# Fitting a helical minibinder to a gamma-glutamylcyclotransferase family protein

A tryptophan sits on one helix of this target, a gamma-glutamylcyclotransferase family protein from Chitinibacteraceae. It belongs to a site that also offers an isoleucine and a tyrosine on a strand, and a pair of aspartates in a loop. An 89-residue minibinder faced this surface with two helices.

Target: MSELVFVYGTLKQGCSNHHWMDKAPCLGSASTVAHYALYTIQYPFLYDGQALYPVEGEVYRVSMAGLHKLDILEAHPDDYCRRQIPVRLSDGAVVQAWTYFHPQPTGVLLERGVFEEVRR

Starting binder: MLTPEQERQRRIRDLLAQLAVLDRQLAPYQAQLAEYLIRLPVAAQEGRGALKELYARRRQILAQMEPLEFRAAKLDRQLRAAREGRYIP

All structures and outcomes here were computed, not measured. Each step made one or more swaps in the incumbent, the best binder so far.

## The Gly107 loop and the acidic patch

Bearing E66D, the binder was predicted to bind less strongly. On its second helix, Glu66 had rested against the target's Ile41 and Gly107 and hydrogen-bonded to Thr106 and the Gly107 backbone. Aspartate kept only the Ile41 contact and the backbone bond. With the charge unchanged, shorter reach was the likely problem.

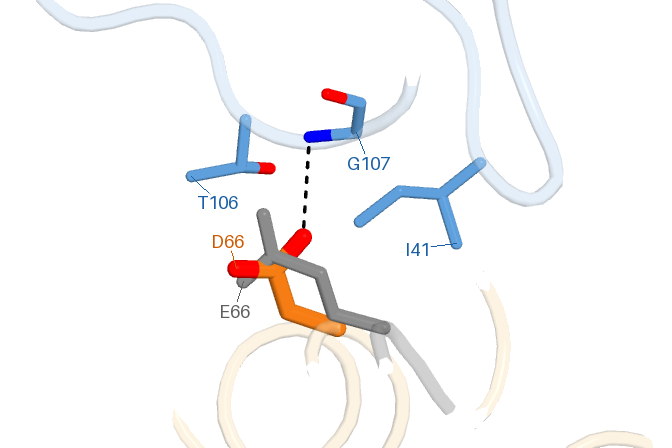
E66D beside the target's Ile41, Thr106 and Gly107, with the old side chain gray, the new one orange and target residues blue. Throughout, dashed lines are the polar contacts of just the one model drawn; the text goes by what most predictions agree on, which may be fewer bonds.

The L19V/D23L/L33A/R48W variant was a far worse predicted binder than the incumbent. The model could not place it reliably. The swaps removed the charges that paired binder Asp23 and Arg48 with the target's Arg120 and Asp78, and shortened Leu33, which had leaned on target Gln42. Any of these could have mattered.

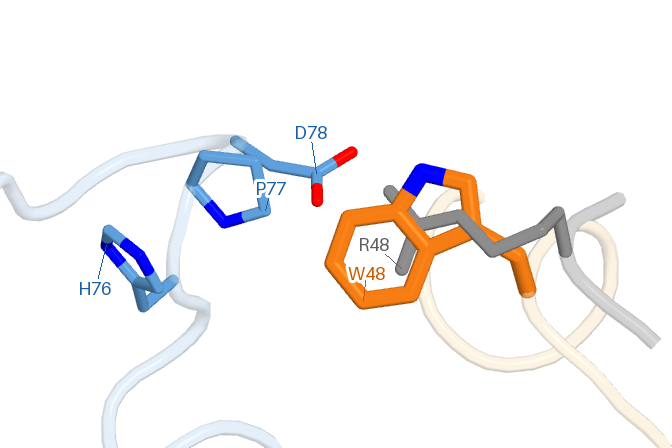
R48W near the target's His76, Pro77 and Asp78, with the variant laid onto the earlier design's pose.

L51M/R58Q/L62A sharply weakened predicted binding, again leaving no trustworthy pose. On the second helix, Leu51 had only grazed the target's Ile72, but Arg58 had lain against Tyr43 and Leu62 against Ile41. Shrinking both may have left that strand poorly covered.

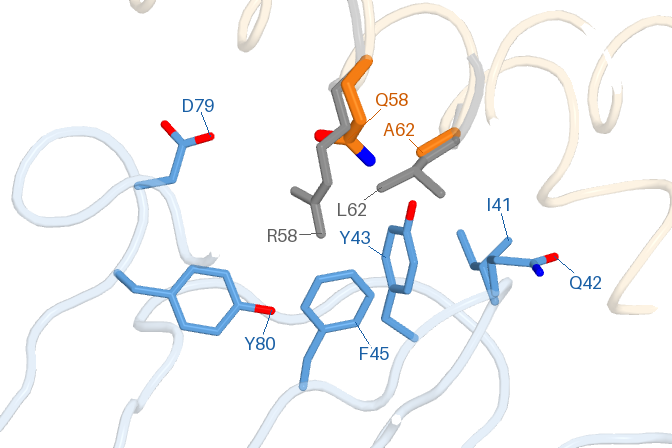
R58Q/L62A near the target's Ile41, Tyr43 and Asp79, with the variant laid onto the earlier design's pose.

## From the Ile41 strand to Trp20

With M65L, the binder was predicted to bind more strongly, and it became the incumbent. Methionine on the second helix had touched the target's Ile41, whereas leucine reached Gln42 too. Binder Glu69 also gained a hydrogen bond to Gln42, and Leu33 and Pro41 met the target's Tyr43 and Trp20, though Arg58 left Tyr43. The branched, less flexible side chain may have seated both helices better.

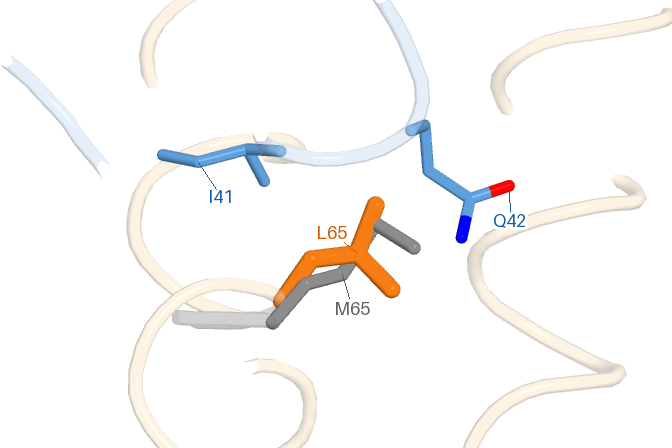
M65L beside the target's Ile41 and Gln42.

L37F/R57K/F70I made a better predicted binder and was carried forward. On the first helix, Leu37 had merely brushed the target, while phenylalanine settled against its Asn17, Tyr43 and Leu73. Position 57 had no steady contact either way, and Ile70 retreated from the target's Gly107 and Val108. The ring's added surface plausibly drove the gain, though it was never tested alone.

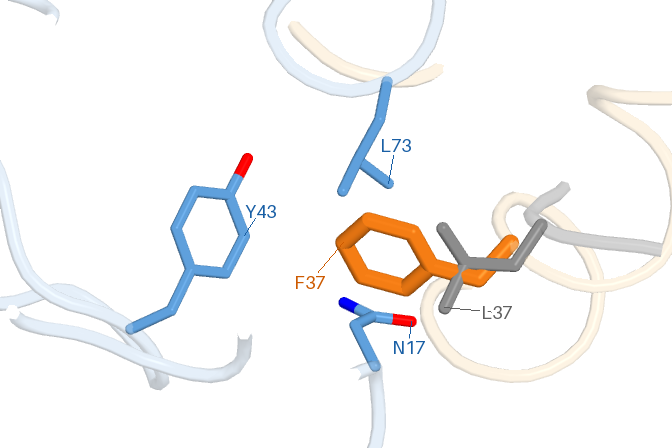
L37F among the target's Asn17, Tyr43 and Leu73.

L33R greatly weakened computed binding. This first-helix leucine had covered the target's Gln42 and Tyr43. Arginine kept Gln42 and added a hydrogen bond to Ser16 and a salt bridge to Glu117, but let go of Tyr43. Binder Leu62 also lost target Ile41. The new polar links apparently could not repay the lost hydrophobic packing.

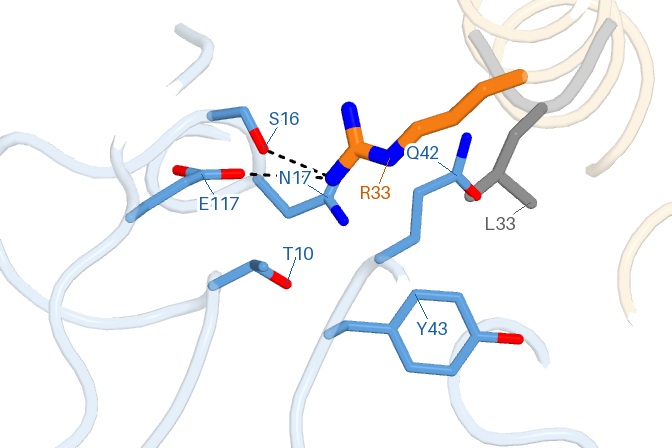
L33R near the target's Ser16, Gln42, Tyr43 and Glu117.

Bearing P41V, the binder was expected to bind far less strongly. Its Pro41 had sat against the target's Trp20, and valine touched both Trp20 and Leu73, so the local contacts did not explain the drop. Proline may have shaped the first helix usefully, since the distant binder residues Leu65 and Arg80 lost the target's Gln42 and Glu111.

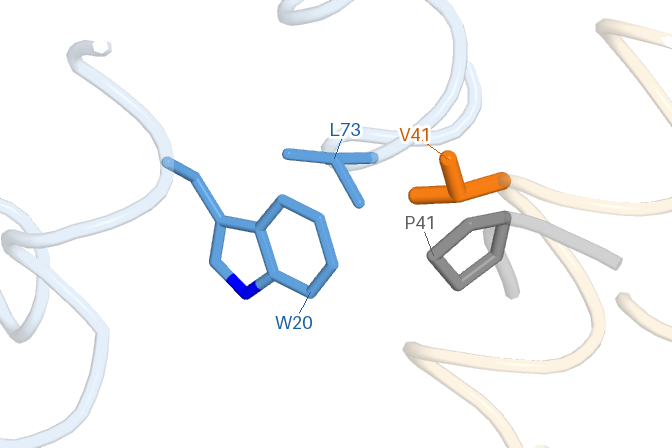
P41V beside the target's Trp20 and Leu73.

The L16E/K52E/L62I variant was a worse predicted binder than the incumbent. Position 16 had no steady contact before or after. Glu52 replaced a salt bridge to the target's Asp78 with a nearby like charge. Leu62 had by now spanned the target's Ile41, Tyr43 and Phe45, while isoleucine reached only Ile41. Repulsion, poorer fit or both could have been responsible.

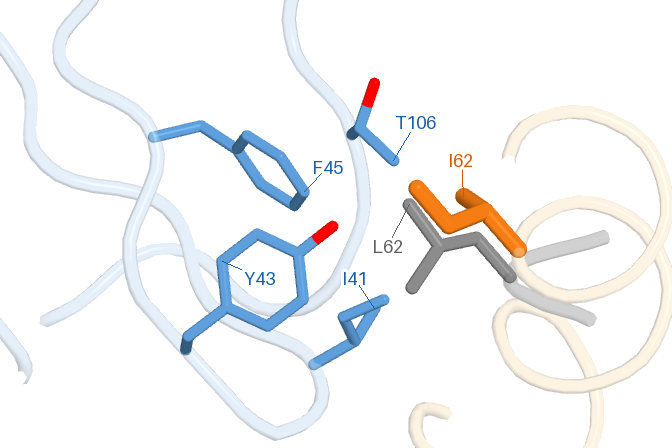
L62I near the target's Ile41, Tyr43, Phe45 and Thr106.

## Gln42 and the Asp78–Tyr80 loop

T3S/L26V/L54A/E69D strengthened predicted binding and gave a new incumbent. Positions 3 and 54 stayed clear of the target, and Val26 just skimmed its Gln42. On the second helix, Glu69 had bonded to the Gln42 side chain, and aspartate held the backbone as well. That double grip was a plausible, though unisolated, cause. Binder Leu40 also gained target Ile72, while Lys52 lost its bridge to Asp78 and Leu65 slipped off Ile41.

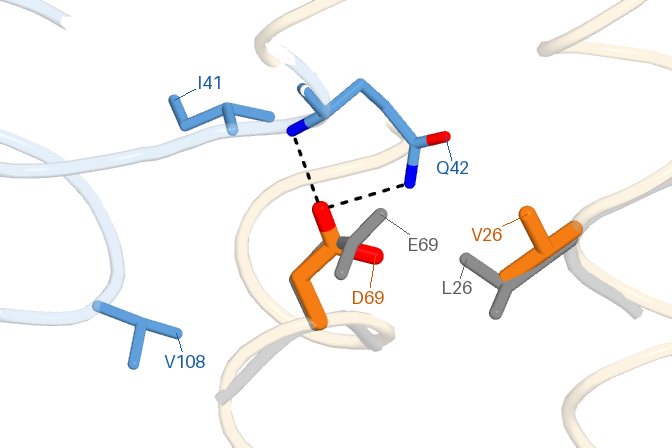
E69D/L26V near the target's Ile41, Gln42 and Val108.

With L51N/Y55S/L65F/R80Q, the binder was predicted to bind far less strongly and had no dependable pose. Its Tyr55 had bonded to the target's Ile72 backbone while lying across Ala75 and Asp78, a span too long for serine. Binder Arg80 also gave up the charge that paired with target Glu111, so blame could not be assigned to one swap.

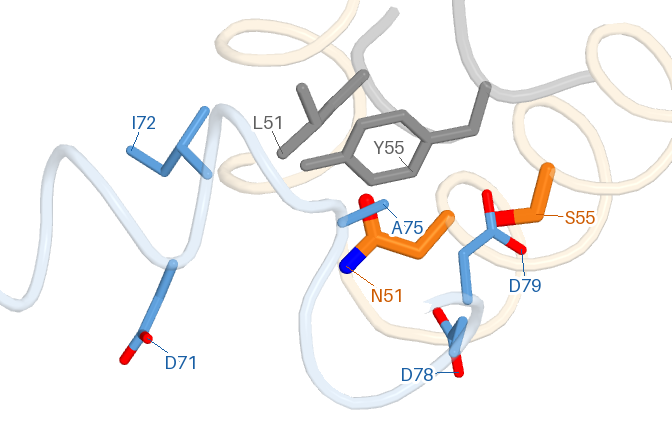
Y55S/L51N near the target's Ile72, Ala75 and Asp78.

L62W made a worse predicted binder than the incumbent. Leucine had nestled against the target's Ile41 and Tyr43. Tryptophan left both for Phe45, Tyr80 and His102, and binder Arg58 lost its hold on Tyr80. The large ring seemed a poor fit for the leucine's niche.

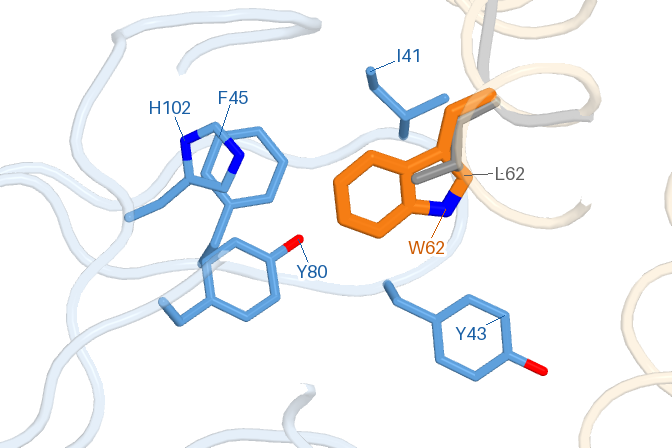
L62W among the target's Ile41, Tyr43, Phe45, Tyr80 and His102.

L33F/R58H/R59D severely weakened modelled binding, and no reliable pose emerged. Both second-helix arginines had formed salt bridges with the target's Asp79, and Arg58 had also bonded to Tyr80. Mostly neutral histidine and acidic aspartate probably suited that loop badly, though Phe33 may also have crowded the target's Gln42 and Tyr43.

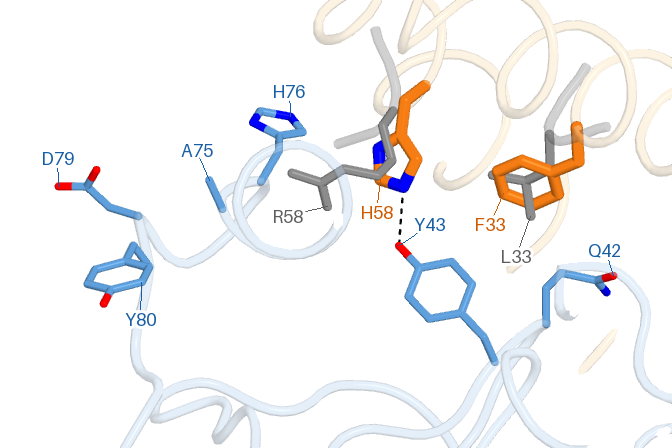
R58H/L33F near the target's Gln42, Tyr43, Asp79 and Tyr80.

## The hydrophobic patch and the Gly107 loop

Bearing L40F/R48K/D69E, the binder was expected to bind far less strongly. On the first helix, Phe40 touched the same target residues as leucine had (Trp20, Ile72 and Leu73), but neighboring Ala44 lost Ile72, hinting at crowding. Lys48 dropped the salt bridge to target Asp78, and Glu69 dropped the bond to the Gln42 backbone. Even these conservative swaps changed reach and shape.

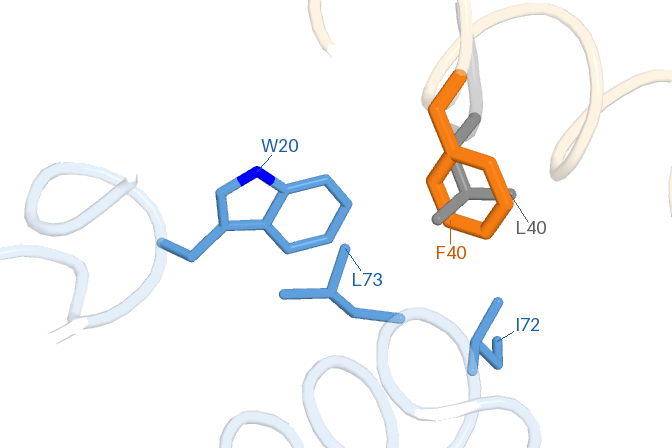
L40F against the target's Trp20, Ile72 and Leu73.

The K52M/E66R/I70M/R80Y variant was a much worse predicted binder than the incumbent. Arg66 kept the target's Ile41 and bonded to Thr106 but left Gly107, while Met70 gained contact with Gly107 and Val108. Met52 and Tyr80 on the binder made no steady contact. Salt bridges to the target's Glu111 and, through binder Arg48, to Asp78 vanished, which may have outweighed the added packing.

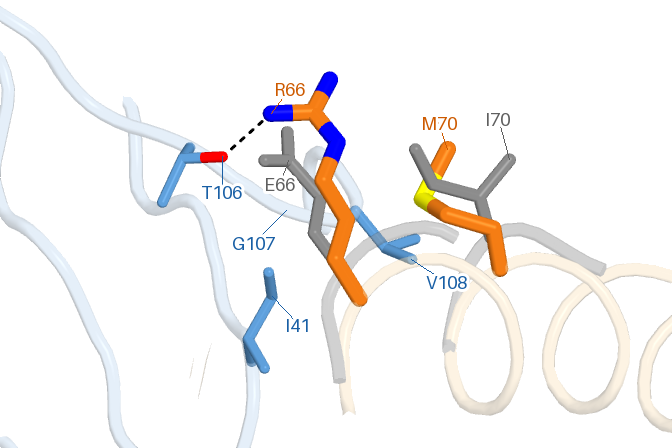
E66R/I70M beside the target's Ile41, Thr106, Gly107 and Val108.

L40V/L51Y/E66W greatly weakened predicted binding and left the pose uncertain. Valine offered less surface to the target's Trp20, Ile72 and Leu73, while the two new rings may have been too bulky beside its Ile72 and Gly107.

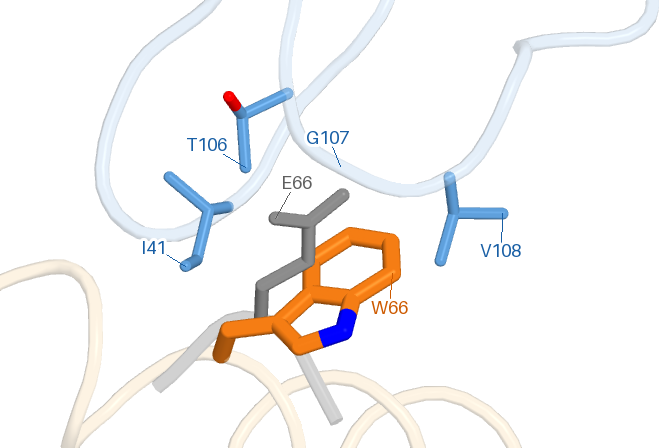
E66W near the target's Ile41, Thr106, Gly107 and Val108.

With E66Q, the binder was predicted to bind about as strongly as before, and the incumbent stayed. Glutamine kept the target's Ile41 but lost both the packing and the hydrogen bond at Gly107. Set beside the aspartate result, this suggested that length mattered more here than charge or that bond.

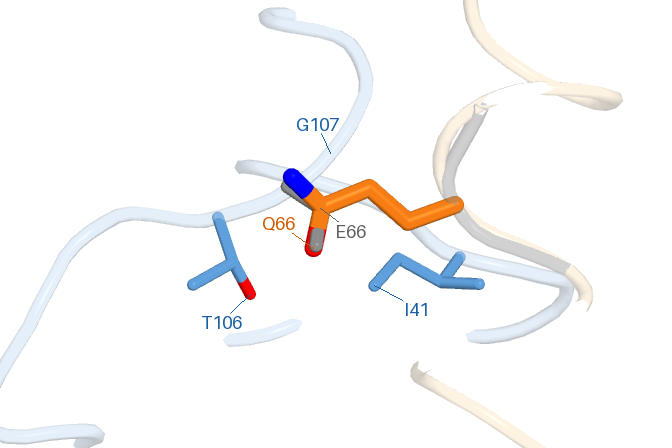
E66Q beside the target's Ile41, Thr106 and Gly107.

F37M/L65M/D69F made a worse predicted binder than the incumbent. Met37 kept the target's Leu73 but traded Asn17 and Tyr43 for Trp20, and Met65 still touched Gln42. Phe69 lay against the target's Ile41 and Gln42 but could not replace aspartate's hydrogen bonds. Binder Arg58 also lost target Asp79 and Tyr80, so several losses probably added up.

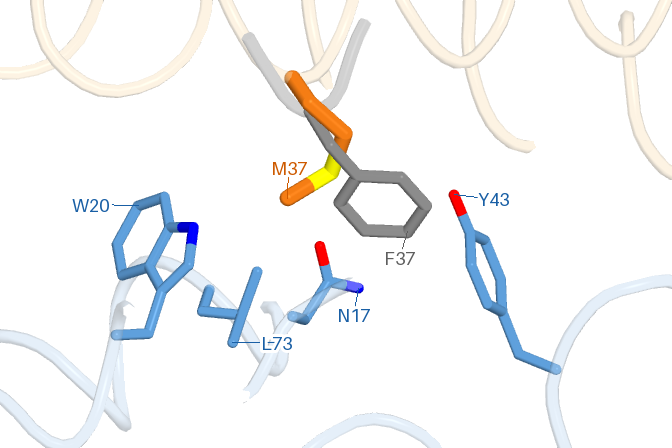
F37M among the target's Asn17, Trp20, Tyr43 and Leu73.

## What the site wants

The best design carried T3S/L26V/L37F/L54A/R57K/M65L/E69D/F70I. It had a confidently modelled interface and was predicted to bind far better than the start.

Final binder: MLSPEQERQRRIRDLLAQLAVLDRQVAPYQAQLAEYFIRLPVAAQEGRGALKEAYAKRRQILAQLEPLDIRAAKLDRQLRAAREGRYIP

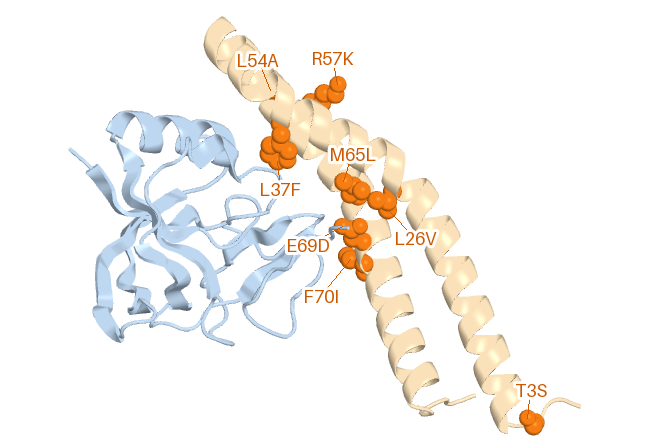
The final complex, with the target pale blue, the binder pale orange and side chains that differ from the start as orange spheres.

The predictions favored closely fitted hydrophobic side chains in the middle. On the binder's first helix, that meant Leu33 and Phe37 on the target's Tyr43, with Leu40 and Pro41 on Trp20. On the second, it meant leucines at 62 and 65 along the target's Ile41–Tyr43 strand.

Around that core, they favored binder Asp69 gripping target Gln42, Tyr55 bonding to the Ile72 backbone, and glutamate or glutamine at 66. Arginines at 48, 58, 59 and 80 complemented the target's Asp78, Asp79 and Glu111. Apart from position 66, these preferences rested on contacts and combined swaps, so they were less certain.

The single swaps argued against arginine at binder position 33, valine at 41, tryptophan at 62 and aspartate at 66. More tentatively, the predictions disfavored acids facing the target's aspartate pair. Across the site, new contacts were a poor trade when they disturbed existing packing.